Researcher: The target is a DUF309 domain-containing protein from Rhizobiaceae, possibly just one domain of it: MRSKPVSETARAQAAYRAAYEWPLPPEPYLPGLTKRPDSSDDVHRVAALAPDPTDPNAWRENAAYLAGFRLYNAGFGWEAHEVWEPVWMHAPPHGAERYLLQGLIQLANARLKFAMKRDRAGGRLVGIAAGLLELADYAARGEDVMGVDLPTLLGDTRLASDMPGRTPELHYNA

The starting design is a 67-residue minibinder: MSLEEDYGSPEEIIEYLRQKAKGGSFSSENLADKATAYLQIFAADADDKETEERAKELVEQFIKSIQ

Predicted complex (target, then binder):
Amino acid sequence: MRSKPVSETARAQAAYRAAYEWPLPPEPYLPGLTKRPDSSDDVHRVAALAPDPTDPNAWRENAAYLAGFRLYNAGFGWEAHEVWEPVWMHAPPHGAERYLLQGLIQLANARLKFAMKRDRAGGRLVGIAAGLLELADYAARGEDVMGVDLPTLLGDTRLASDMPGRTPELHYNA
Amino acid sequence: MSLEEDYGSPEEIIEYLRQKAKGGSFSSENLADKATAYLQIFAADADDKETEERAKELVEQFIKSIQ
């Protein structure tokens, strides 16, 4: 017997609160340039919520997954990588979800490199992410993966790779 | 967890991953994917081809060793 639709909505609402309802750090962590965050901070706490295994059909209930989008879009590339890493490692090793998460992480690393003024590294990582997203899109056969419109994201990522210092904004369809 | 900023070298990251492999808590596929992602990040930031190739060799040897 599956849980009632109200129960799923409640878990998704709880995941959203866990992902969004805490203060962002005062600044993004830039290795070698800023102070390393405490391992007990909110970012590490949220990363620890990542379910094992990652259920791609329950992505709306995965606070670590959702938090990665919030952090990435706010300019916190290192922190986005931190919360997405367990989501990625807990995902099935072969499939669209695994490639998507790899691609998202490398976009987060590109944003980190741009924040560190390492533009060449950032641009190379955008290109690497585009390749991973292409693999995800091929594996998904054009369908959404964990709320992500892959053809749109892939197109945006390819456009960004042609523009100095650019990374795409990230979206999921809640 | 991202490790590249704490160790600063491919050798240090590979040693960390070797210790995790000995612990048996990570699948060989997860360890290979982590090593590959680190290589991509390190290689993107490398200033010369020799440094990039050294990292690639270390990662390839690591992946072979855990299969």

Where do they meet?

Modeller: All complexes here are modelled, so every outcome is a prediction rather than a measurement. The binder's second helix lies along a mostly helical target surface, running from Trp88, Met89 and Arg98 to Lys113, Arg118 and Arg124. The binder's N-terminal loop reaches target Arg36, Trp78 and Glu82.

Researcher: What does Asp33Glu + Ile41Arg + Ala44Lys do to the binder?

Modeller: It is far inferior by the score, with no reliable pose. Originally, Asp33 pairs with target Arg98, Ile41 touches Asn109, and Ala44 nestles against Ala121, Arg124 and Leu125. Long cationic side chains may suit this already positive region poorly.

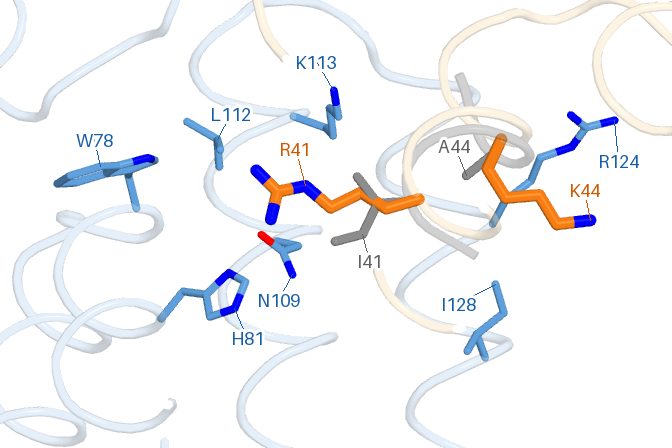
Ala44Lys and Ile41Arg, overlaid on the earlier pose near Asn109, Lys113 and Arg124, with old side chains gray, new ones orange and target residues blue. Dashes in these pictures mark polar contacts in a single prediction; the text follows the consensus of the predictions, so the two can differ.

Researcher: And Glu5Asn + Gln40Arg + Glu52Asp?

Modeller: By the score, that variant is much inferior. Asn5 gives up the glutamate's salt bridge to target Arg36 and its contacts with Trp78. Arg40 still meets target Ile128 but loses the Gln106 hydrogen bond, and Asp52 drops a faint contact with Arg124. New hydrogen bonds elsewhere apparently cannot compensate.

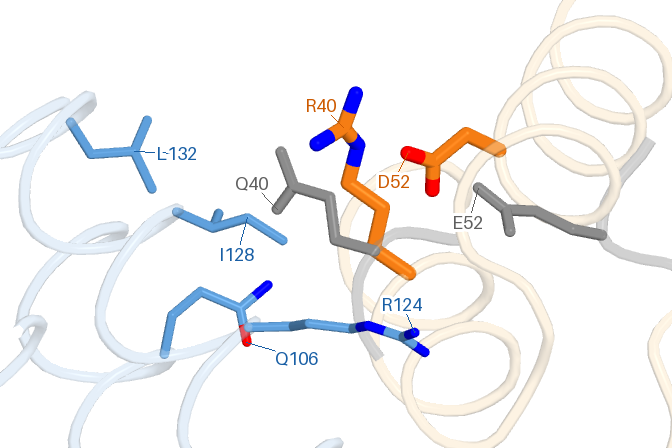
Gln40Arg and Glu52Asp with target Gln106, Arg124 and Ile128.

Researcher: What about Ser2Asn + Asn30Val + Gln40Trp + Ala43Tyr?

Modeller: The result is greatly inferior, and its placement uncertain. Valine cannot reproduce Asn30's side-chain hydrogen bonds to target Arg98 and the Met89 backbone, and the aromatics add considerable bulk. Ser2 and Ala43 originally bond through their backbones, so their role is harder to judge.

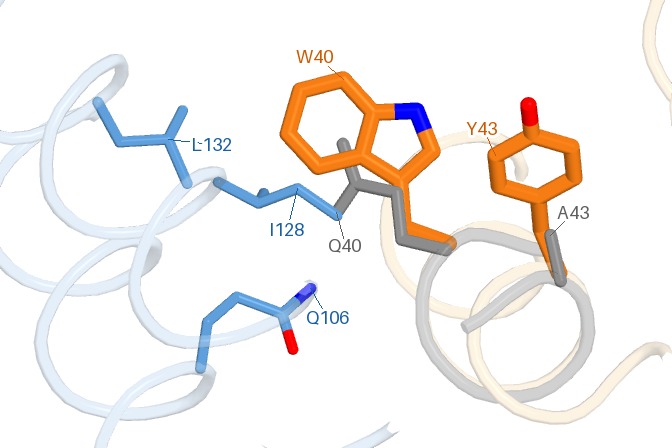
Gln40Trp and Ala43Tyr near target Gln106, Ile128 and Leu132.

Researcher: How does Glu5Gln + Glu29Met + Asn30His + Ala44Met fare?

Modeller: It is inferior by a wide margin. The pose shifts, and binder positions 5 and 6 both lose their salt bridges to target Arg36. Met29 only grazes His94, where glutamate made a hydrogen bond, and His30 holds Met89 but releases Arg98. Met44 keeps alanine's neighbours without its backbone bond to Arg124.

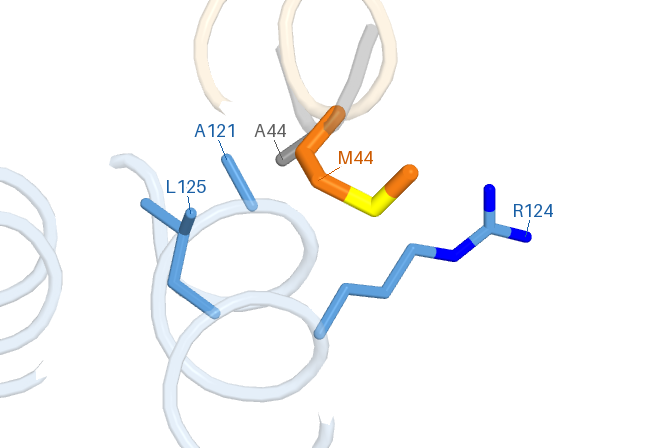
Ala44Met beside target Ala121, Arg124 and Leu125.

Researcher: Take Ser2Ala + Gly8Lys + Glu29Asp + Ala44Glu.

Modeller: That is far inferior, with no dependable docking. Glu44 may crowd the spot alanine occupies against target Ala121 and Leu125, while replacing Gly8, which has no steady target contact, could restrict the binder's loop. No single edit can be blamed.

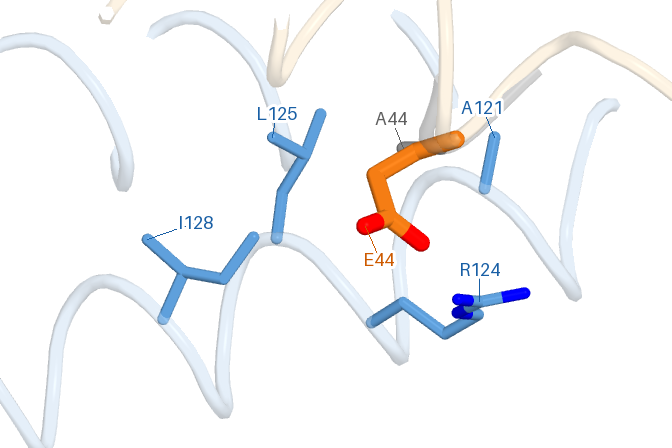
Ala44Glu among target Ala121, Arg124, Leu125 and Ile128.

Researcher: What happens with Met1Glu + Asp6Tyr + Gln40Val + Asp45Val?

Modeller: The score marks it as much inferior, and the pose is unresolved. Met1 has only slight contacts to lose, but the other edits remove Asp6's charge partner for target Arg36, Gln40's amide for Gln106, and Asp45's carboxylate for Lys113 and Arg118. Those losses plausibly add up.

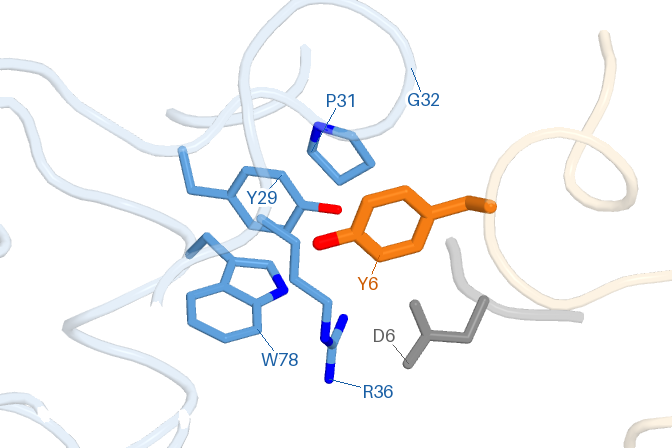
Asp6Tyr, overlaid on the earlier pose, near target Pro31, Arg36 and Trp78.

Researcher: And Ala21Ser + Asp33Ser + Lys34Tyr + Gln40Leu?

Modeller: Again greatly inferior, without a trustworthy pose. Ala21 lies outside the steady interface. The other replacements cannot make the original salt bridges to target Arg98 and Glu85, or the side-chain bond to Gln106, though which loss matters is unclear.

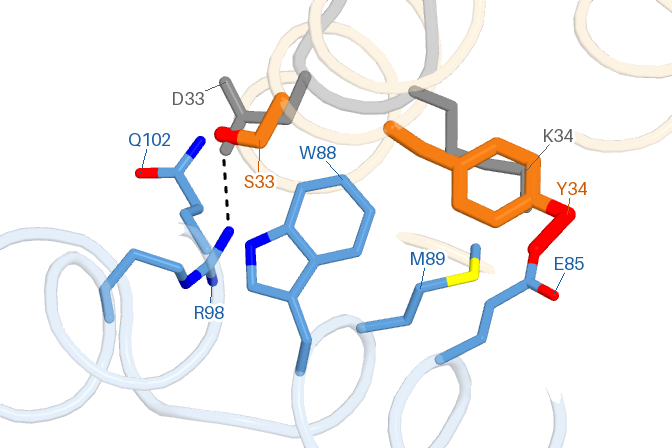
Lys34Tyr and Asp33Ser with target Glu85, Trp88, Met89 and Arg98.

Researcher: What comes of Glu5Phe + Ile41Arg + Asp45Lys?

Modeller: A far inferior design by the score. In a shifted pose, Phe5 rests on target His81 instead of pairing with Arg36, and Arg41 merely brushes its surroundings. Lys45 loses the salt bridges to target Lys113 and Arg118, and probably repels them.

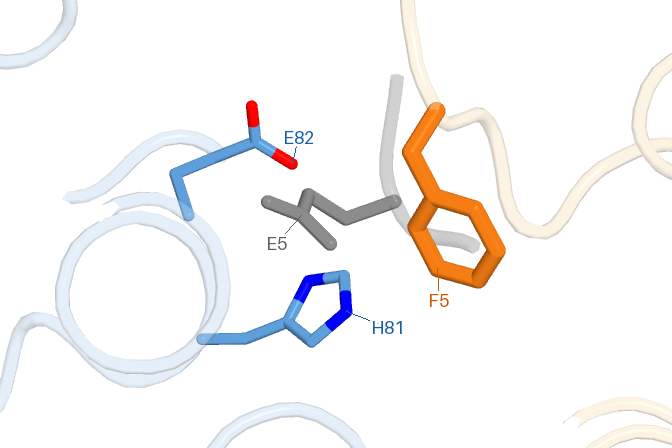
Glu5Phe near target His81 and Glu82, with the old binder overlaid on the new pose.

Researcher: How about Ser2Lys + Glu29Asn + Asn30Leu + Lys34Arg?

Modeller: It is inferior by a large amount. Arg34 preserves lysine's contacts, and Asn29 still bonds to target His94, though it leaves Pro93. Lys2 loses the backbone bond to target Glu82, while Leu30 touches Met89 but forms neither of asparagine's hydrogen bonds. Greasy contact alone seems insufficient there.

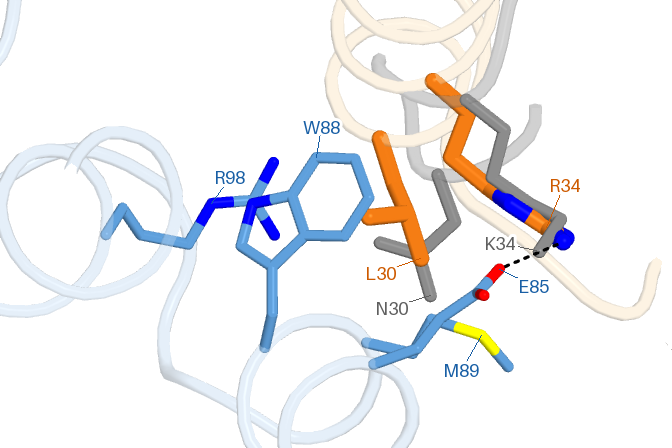
Lys34Arg and Asn30Leu against target Glu85, Trp88, Met89 and Arg98.

Researcher: And Met1Ile + Glu5Phe + Lys34Asn + Gln40Phe?

Modeller: The variant is much inferior and has no convincing placement. Phenylalanines remove the polar groups that meet target Arg36 and Gln106. Asn34 is uncharged and shorter than lysine, so it probably covers less of target Trp88 and Met89.

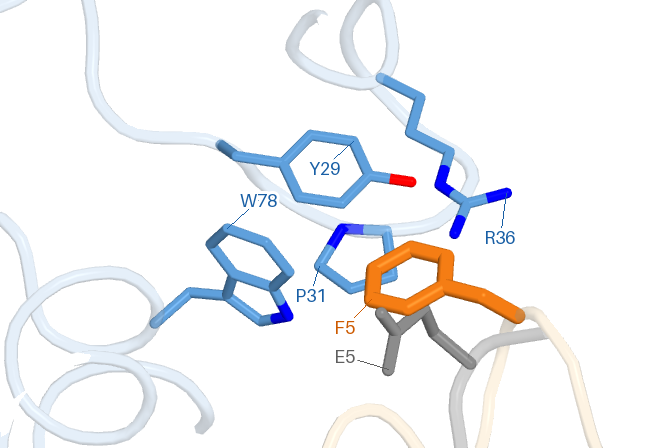
Glu5Phe near target Tyr29, Pro31, Arg36 and Trp78.

Researcher: What does Asn30Trp + Ala44Phe + Asp45Tyr give?

Modeller: A greatly inferior score, and no settled pose. Large rings replace small residues that hydrogen-bond to target Arg98 and Arg124 or pair with Lys113 and Arg118. Crowding and lost polar contacts are both plausible causes.

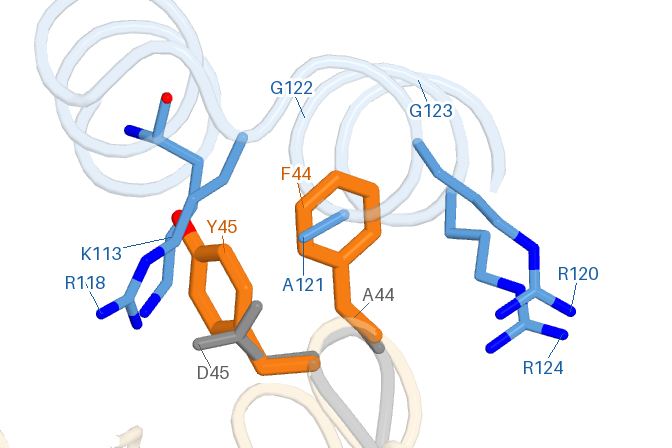
Ala44Phe and Asp45Tyr, overlaid on the earlier pose, near target Lys113, Arg118, Ala121 and Arg124.

Researcher: What about Leu3His + Glu4Pro + Lys34Leu + Ala37Val?

Modeller: This is superior by the score, so all four edits carry forward as the current lead. Positions 3 and 4 previously make no steady contact. Now His3 lies against target Trp78, His81 and Glu82, hydrogen-bonding to His81 and Asn109, and Pro4 leans on His81. Leu34 gives up the Glu85 salt bridge but still covers Trp88 and Met89, a natural surface for leucine. Val37 keeps Trp88 and reaches Gln102, without alanine's backbone bond to Gln106. Binder Glu5 also leaves target Trp78 and pairs with Lys113. Both the engaged loop and the hydrophobic packing may contribute.

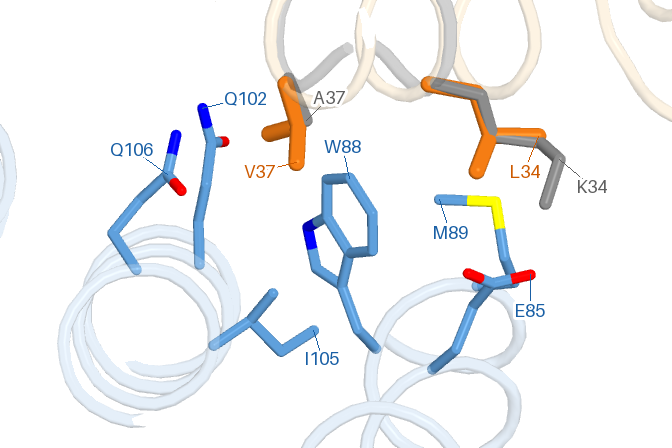
Lys34Leu and Ala37Val with target Glu85, Trp88, Met89 and Gln102.

Researcher: On that lead, how is Asp33Ser + Asp45Glu + Ala46Tyr?

Modeller: Inferior by the score. Ser33 reduces the salt bridge with target Arg98 to a hydrogen bond. Glu45 keeps both charge pairings, but Tyr46 loses alanine's backbone bonds to target Arg120 and Arg124. A new bridge from binder Asp47 to Arg124 seems not to make up for this.

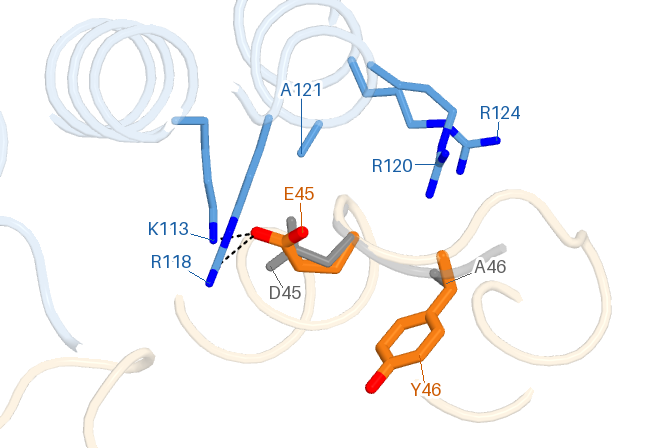
Asp45Glu and Ala46Tyr near target Lys113, Arg118, Arg120 and Arg124.

Researcher: And Glu29Asp + Ile41Val + Val59Leu?

Modeller: The score finds it superior, and it becomes the current lead, keeping all three edits. In the previous lead, Glu29 only touches target Pro93, whereas the shorter Asp29 also packs against and hydrogen-bonds to His94. Val41 retains target Asn109 but withdraws from Gln106 and Leu125, while binder Val37 gains Gln106, perhaps reflecting closer seating. Position 59, in the third helix, has no steady target contact either way, so contacts cannot explain any part it plays.

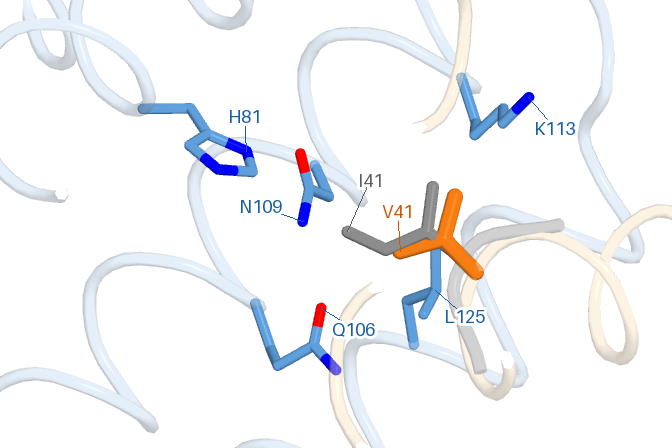
Ile41Val near target Gln106, Asn109 and Leu125.

Researcher: What about Glu5Asp + Asp29Glu + Leu34Ala?

Modeller: It is inferior to the current lead. Asp5 keeps glutamate's contacts with target Pro31 and Lys113. However, Glu29 loses His94, and Ala34 scarcely reaches Trp88, abandoning Glu85 and Met89. This suggests that aspartate's fit, leucine's bulk or both matter.

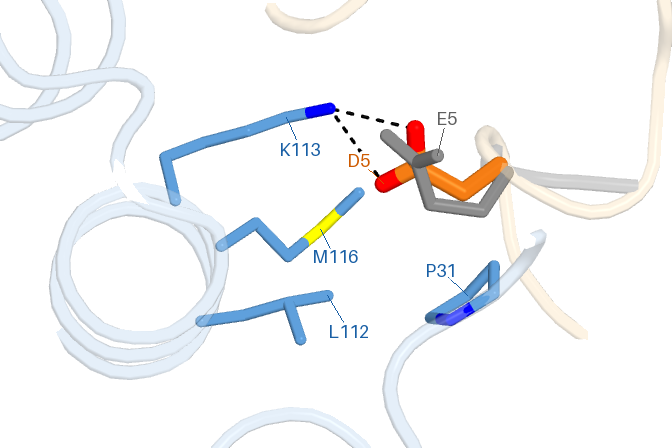
Glu5Asp beside target Pro31, Leu112, Lys113 and Met116.

Researcher: Which design is best overall?

Modeller: The one carrying Leu3His + Glu4Pro + Glu29Asp + Lys34Leu + Ala37Val + Ile41Val + Val59Leu. It is far superior to the start by the score, with a confidently predicted interface: MSHPEDYGSPEEIIEYLRQKAKGGSFSSDNLADLATVYLQVFAADADDKETEERAKELLEQFIKSIQ

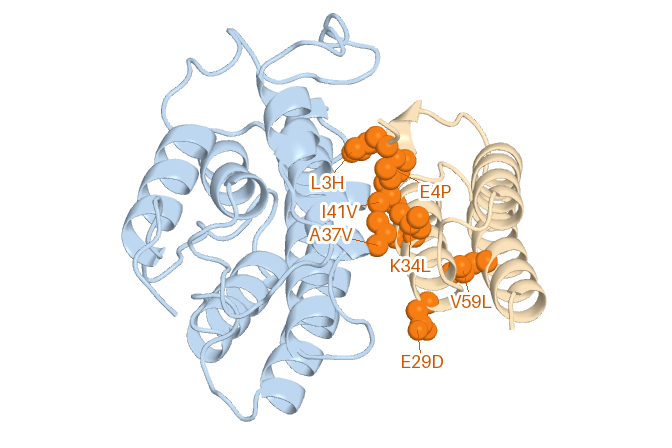
The final complex, with the target pale blue, the binder pale orange and side chains changed from the start as orange spheres.

Researcher: So what does this target want from a binder?

Modeller: The predictions favor a helix with a modestly hydrophobic middle and polar anchors on either side. Binder Leu34 and Val37 cover target Trp88, Val41 meets Asn109, and small Ala44 fits against Ala121 and Leu125. Asp29 bonds to target His94, Asn30 to Met89 and Arg98, and Gln40 to Gln106. Carboxylates at binder positions 5, 6, 33 and 45 answer target Lys113, Arg36, Arg98 and Arg118, while His3 and Pro4 settle the loop against His81.

The predictions disfavor positive charge at binder positions 41, 44 and 45, enlarging Ala44, shrinking Leu34 to alanine, and replacing Asn30, Gln40 or those carboxylates with hydrophobic groups. Because every variant combines edits, these preferences are inferred from patterns, not isolated effects.